User: A binder for DNA-directed RNA polymerase subunit Rpo5 faces a surface where charged groups lie beside greasy ones. Covering the greasy parts can pay, but stripping water from an unpartnered charge is costly. How can a nanobody strike that balance?

Target: MKVIASIDILRHELVPRFRILTEEEKKQVLERFNTTEKKLPRILADDPAVKVLKAKHGDLLEINRNSRIAGESVYYRIVV

Starting nanobody: QVQLQESGGGLVQAGGSLRLSCAASGRTSGLEQMGWFRQAPGKEREFVTAIDVNVGNTNYADSVKGRFTISRDNAKNTAYLQMNSLKPEDTAVYYCAGEADYSGSGLDSEIYWGQGTQVTVSS

Predicted structure:
């Protein structure tokens, strides 16, 4: 995507909201969806969002964003 | 870099059922959502349903709730749309959609579309 200047306003409205899950919440997410950390998509520890959140390796991030196909959606990323 | 191929469309009587398939190929490791949109002649493409590739959460347009069910076979990278109790107003070209995020940031995603499959519901 090449239109960063015109997208800044739209990105403000579409900027994902990141949250670091507690260990209890992480366990609940993995159990609820019958999945494991290894099966979840990853995000690198040096990613700007991870740095701003001060998230650490092994943290599970909950990402709330407006998916362009599904609308309001929740995504999960494991910090590596 | 993701290719989506729909199948299963056709002509069906009102009240009938059809099952659509959407097979994903290519760089599917980045896929986060798969779903279906539809477009009737002279109308804008509208959302029908989507499923989260990783955790399986589903979402439906109000007009199809209770009649349509989306599911997914992870091993085949294939999404299915079971359409029951079809009505003439469901007549449209149905497009499979995929949303992929290869950056890992969650800020940039790419949308991929299939070529579409015609569903015609006669009264």
């Amino acid at each position: 995507m090449k239109v960063i200047a015109s997208i800044d306003i739209l990105r403000h409205e579409l900027v994902p909201r990141f949250r670091i899950l507690t260990e209890e919440e992480k366990k609940q997410v993995l159990e609820r969806f019958n999945t494991t950390e290894k099966k979840l998509p990853r995000i690198l520890a040096d990613d700007p969002a991870v740095k701003v959140l001060k998230a650490k390796h092994g943290d599970l991030l909950e990402i709330n964003r407006n998916s362009r196909i599904a609308g309001e959606s929740v995504y999960y990323r494991i910090v590596v | 870099q993701v290719q989506l191929q729909e199948s299963g469309g056709g002509l069906v009587q009102a009240g009938g059922s059809l099952r659509l398939s959407c097979a994903a190929s290519g760089r599917t490791s980045g896929l986060e959502q798969m779903g279906w949109f539809r477009q009737a002649p002279g109308k804008e493409r509208e959302f029908v349903t989507a499923i989260d590739v990783n955790v399986g959460n589903t979402n439906y347009a109000d007009s199809v709730k209770g009649r349509f069910t989306i599911s997914r076979d992870n091993a085949k990278n294939t999404a299915y749309l079971q359409m029951n109790s079809l009505k003439p107003e469901d007549t449209a070209v149905y497009y499979c959609a995929g949303e992929a995020d290869y950056s890992g940031s969650g800020l940039d995603s790419e949308i991929y579309w299939g070529q579409g499959t015609q569903v015609t519901v006669s009264s």

Model: Each step tests one binder mutation against the parent, the best design so far. Structures and outcomes alike are computed, with no assay behind them. Numbering runs sequentially along each chain, not by an antibody scheme.

User: Does L107→R, in CDR3, give better affinity than the starting design has?

Model: Yes, far better predicted affinity. The start has no reliably placed complex, whereas R107 forms a salt bridge with target D47. Pairing these opposite charges plausibly helps locate the loop. This design becomes the parent.

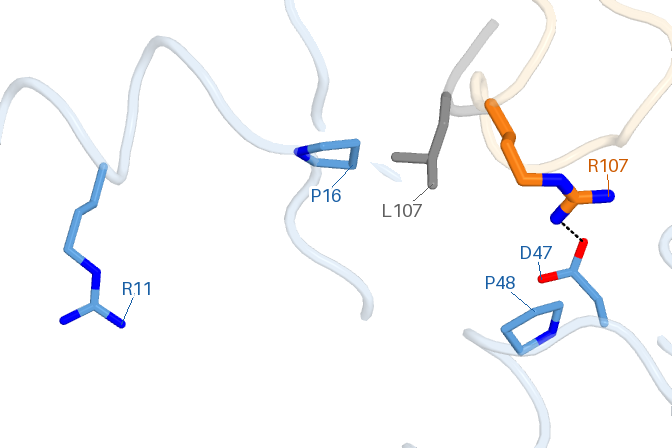
L107→R with target R11, P16, D47 and P48, showing the old side chain in gray, the new in orange and target residues in blue. The close-ups each come from a single predicted structure, whose polar contacts are dashed; only those that persist from model to model count as bonds in the text.

User: Does Q33→E, in CDR1, make the association less stable?

Model: Yes, it is predicted to be much less stable. Q33 rests against target I69 and Y75 and hydrogen-bonds to Y75; with E33, the binding arrangement becomes uncertain. Glutamate has a similar shape, but lacks the amide donor and brings a charge that may be costly to bury.

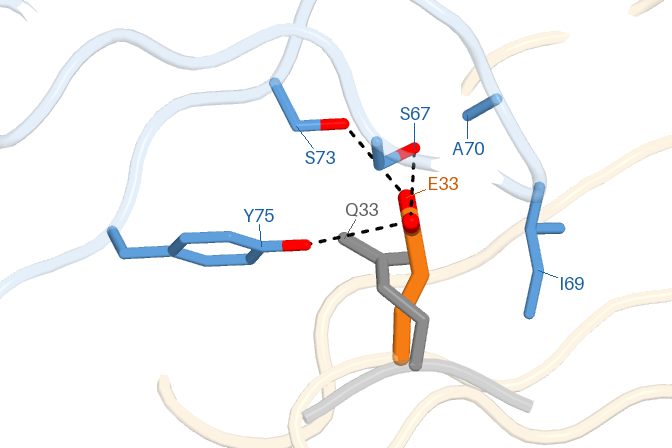
Q33→E with target S67, I69, A70, S73 and Y75.

User: Compared with the parent, does Q33→W improve binding?

Model: No, predicted binding declines sharply. Glutamine's contacts with target I69 and Y75 again give way to an unreliable placement. The indole may simply be too bulky here.

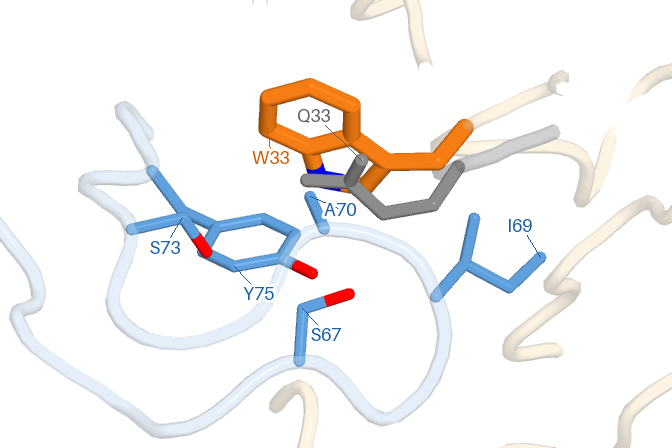
Q33→W with target S67, I69, A70, S73 and Y75.

User: If CDR3 carries G104→P, does binding get stronger?

Model: No, it is expected to weaken. G104 only grazes target R42, I43, I63 and R77, yet the proline version has no dependable docking. The loop may need a backbone shape that glycine allows and proline's ring forbids.

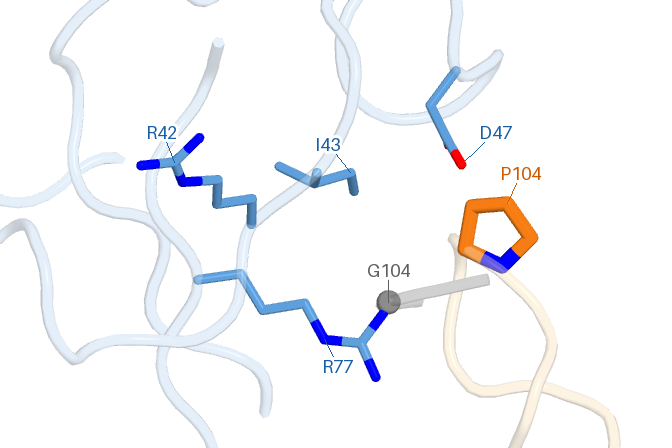
G104→P with target R42, I43, D47 and R77.

User: Say A50→W goes into CDR2. Gain, loss or no real change?

Model: A large predicted loss. A50 sits against target A70, and with tryptophan the complex cannot be placed with confidence. Two alanines meeting suggests a close fit with little spare room.

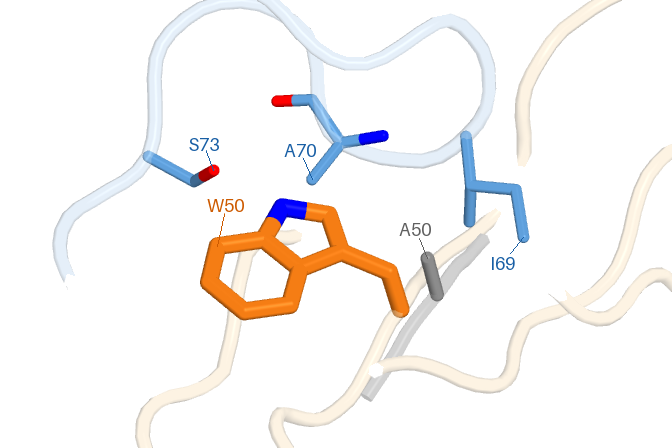
A50→W with target I69, A70 and S73.

User: If R107→Y is made in CDR3, does binding suffer?

Model: Yes, predicted binding suffers. The salt bridge to target D47 is traded for packing against target P16. Aromatic rings often sit well on proline, but here that seems not to repay the lost charge pair.

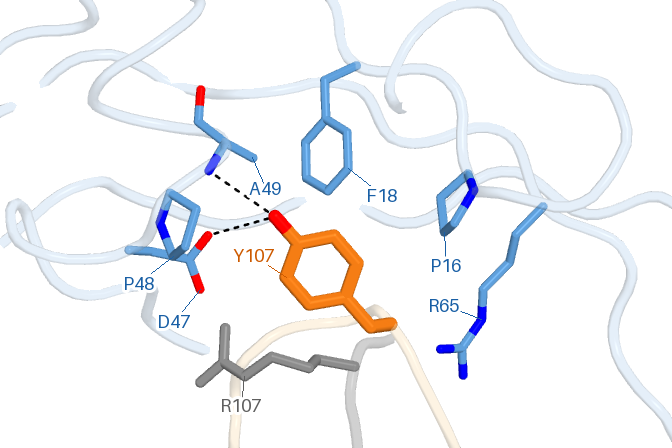
R107→Y with target P16, F18, D47 and R65.

User: Does I111→W, in CDR3, give better affinity than the parent has?

Model: No, computed affinity is poorer. I111 touches both R68 and I69 of the target, while W111 keeps only R68. The broad, rigid ring probably fits this target loop less well than an aliphatic chain.

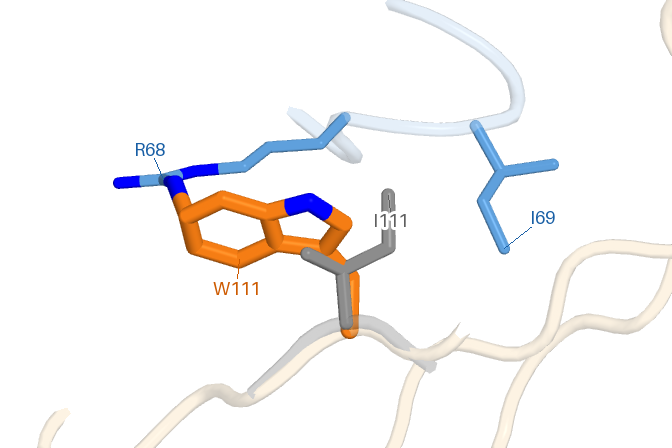
I111→W with target R68 and I69.

User: Does A50→V, in CDR2, destabilize the association?

Model: Yes, greatly, in the prediction. Alanine's fit against target A70 gives way to no trustworthy arrangement. Valine adds only two methyl groups, so together with tryptophan it suggests a strict size limit.

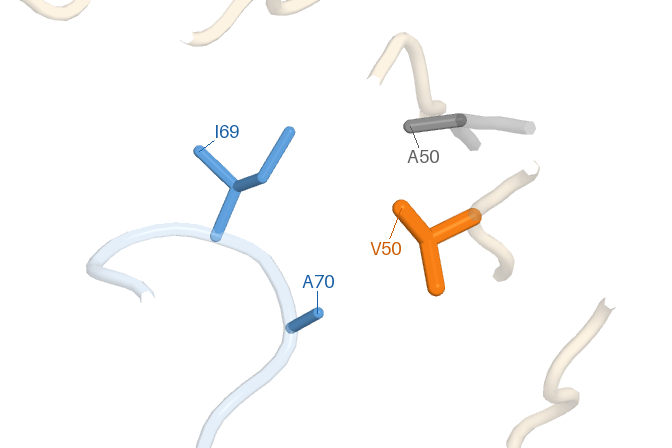
A50→V with target I69 and A70.

User: Does the version with G106→E, in CDR3, bind better than the parent?

Model: No, modelled binding declines. G106 merely brushes target R65. E106 lies against target F18 and I63, forms salt bridges with R65 and R77, and makes a backbone hydrogen bond to R65. Binder E99 and S109 also gain contacts with target R68. These apparent gains do not explain the decline.

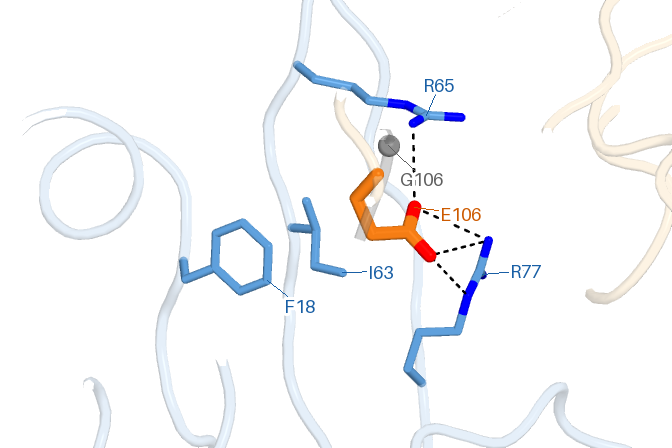
G106→E with target F18, I63, R65 and R77.

User: With S105→G next door, does binding strengthen?

Model: No, predicted binding stays about the same. Serine's packing against target F18 gives way to faint contact with F18, I43 and D47. Meanwhile, binder E99 hydrogen-bonds to target Y75, binder D101 pairs with target R77, and binder G106 makes a backbone hydrogen bond to target R65. Gains and losses may cancel, and the parent is retained.

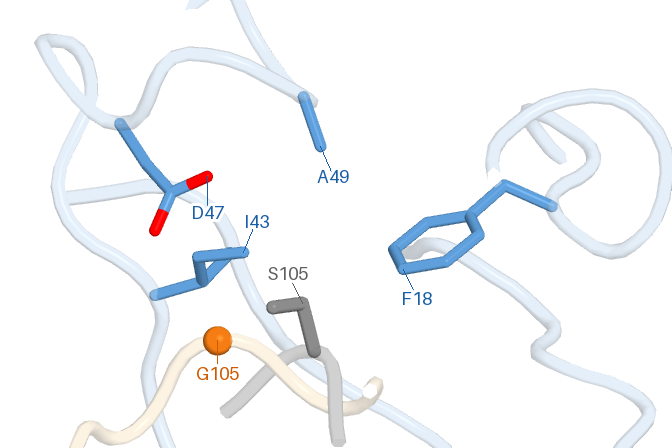
S105→G with target F18, I43, D47 and A49.

User: Say CDR1 takes Q33→H. Gain, loss or no real change?

Model: A predicted loss. Histidine keeps glutamine's packing against target I69 and Y75 and the hydrogen bond to Y75, and adds target A70. Binder E99 also gains a hydrogen bond to that tyrosine. The contacts leave the loss unexplained, though preserving them may be why histidine costs less than glutamate or tryptophan.

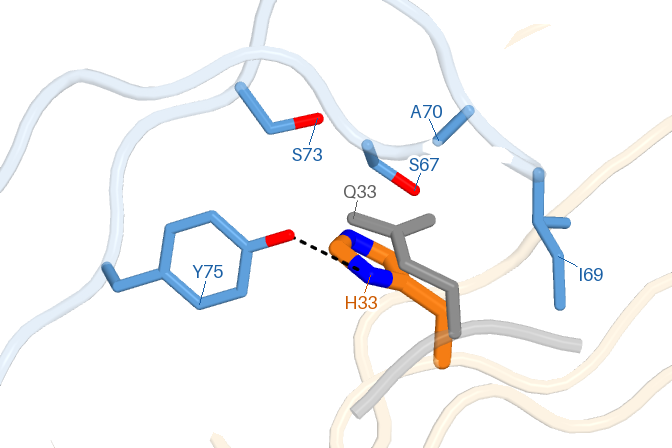
Q33→H with target S67, I69, A70, S73 and Y75.

User: Does binding suffer with I111→L, in CDR3?

Model: No, predicted binding improves. Both isomers lie against target R68 and I69, so the partners alone do not say why. Moving the branch one carbon away from the backbone may ease the fit. L111 joins R107 in the new parent.

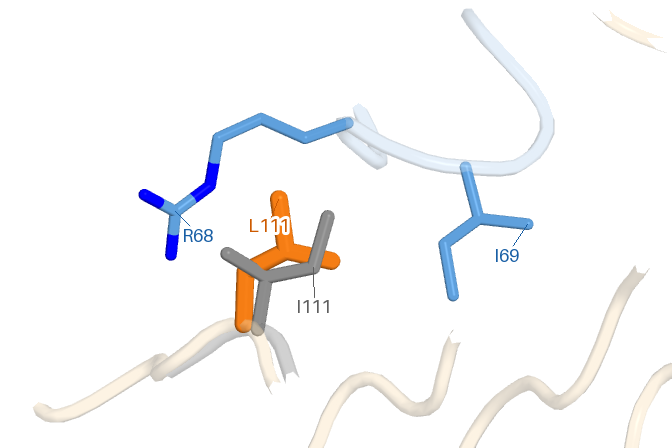
I111→L with target R68 and I69.

User: On this parent, does R107→Y give better affinity?

Model: No, far poorer predicted affinity. Tyrosine gives up the salt bridge with target D47 and settles against target V15 and P16. Binder S105 loses target F18, while binder N57, E99 and D101 gain contacts with target F33, R68 and R65, respectively. These apparently cannot replace what arginine supplies.

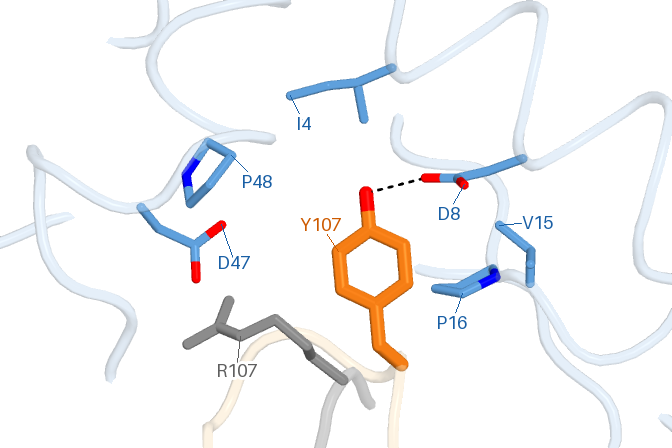
R107→Y in the L111 parent, with target V15, P16, D47 and P48.

User: Does G106→E make this parent's association less stable?

Model: Yes, far less stable as modelled. Where glycine just skims target R65, glutamate forms salt bridges with R65 and R77 and meets target F18 and I63. Binder F47 and E99 gain packing against target I69 and R68, respectively. However, binder S105 loses target F18, and binder R107 loses its bridge to target D47. The new charge pairs may pull the loop away from a more useful one.

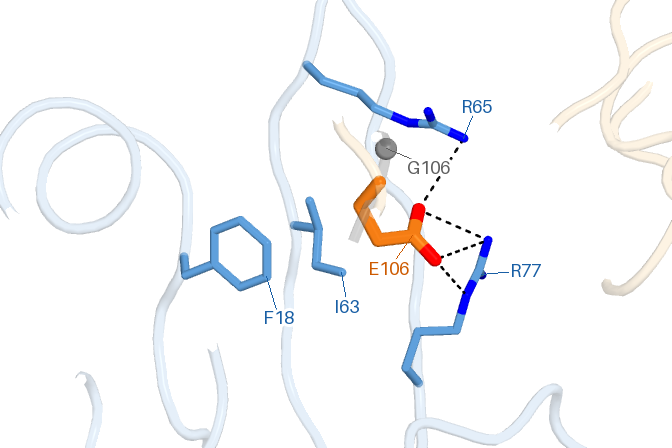
G106→E in the L111 parent, with target F18, I63, R65 and R77.

User: Against the parent, does the R107→N version show improved binding?

Model: No, computed binding drops steeply. Asparagine touches target L14 instead of pairing with D47, and binder S105 loses target F18, although binder F47, E99 and D101 gain contacts. Leucine, tyrosine and asparagine all trail arginine, suggesting that charge and reach matter here.

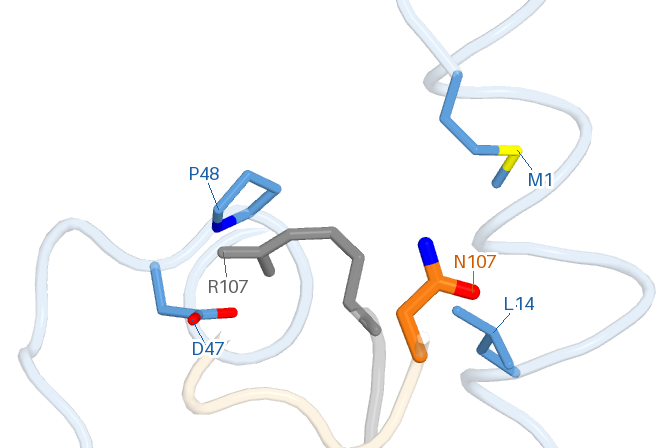
R107→N with target M1, L14, D47 and P48.

User: If CDR2 carries V55→L, does binding get stronger?

Model: Yes, it is predicted to strengthen. Valine contacts target F33; leucine keeps that contact and also reaches target Y76. The longer nonpolar chain probably covers more of this aromatic patch. The mutation is kept.

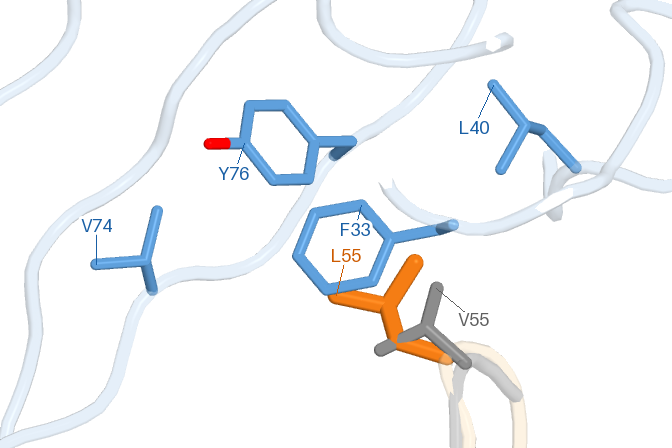
V55→L with target F33, L40, V74 and Y76.

User: Which design is best overall?

Model: The one combining V55→L, L107→R and I111→L. It has a confidently modelled interface and is predicted to bind far better than the start.

Final nanobody: QVQLQESGGGLVQAGGSLRLSCAASGRTSGLEQMGWFRQAPGKEREFVTAIDVNLGNTNYADSVKGRFTISRDNAKNTAYLQMNSLKPEDTAVYYCAGEADYSGSGRDSELYWGQGTQVTVSS

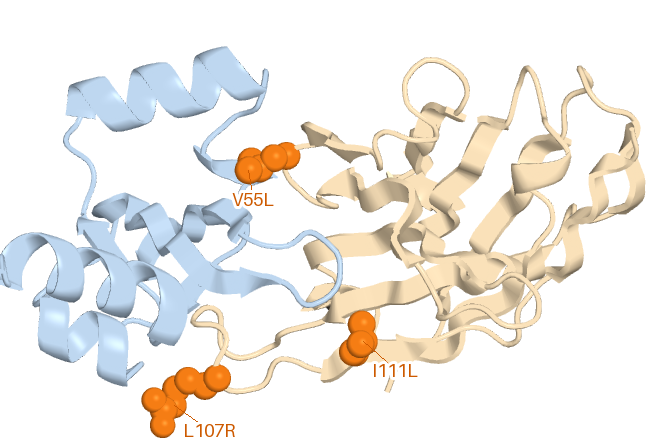
The final complex, with the target pale blue, the binder pale orange and side chains that differ from the start as orange spheres.

User: What does this target want from a binder?

Model: The predictions favor a close fit around the target loop from S67 to A70. Binder Q33, F37, A97, E99 and L111 surround target I69, while binder E99 and S109 make polar contacts with target R68. Binder E32 pairs with target R65 and R77, and binder N54, N57 and S105 touch target P41, F33 and F18, respectively.

Among the binder positions varied, the predictions favor glutamine at 33, a small alanine at 50, and leucines at 55 and 111. They also favor arginine at 107, though its earlier salt bridge to target D47 is not among the final model's main contacts. They disfavor extra bulk at 50, tryptophan at 33 or 111, glutamate or histidine at 33, and the neutral residues tried at 107. Glycine is preferred to proline at 104 and to glutamate at 106, even though that glutamate adds salt bridges.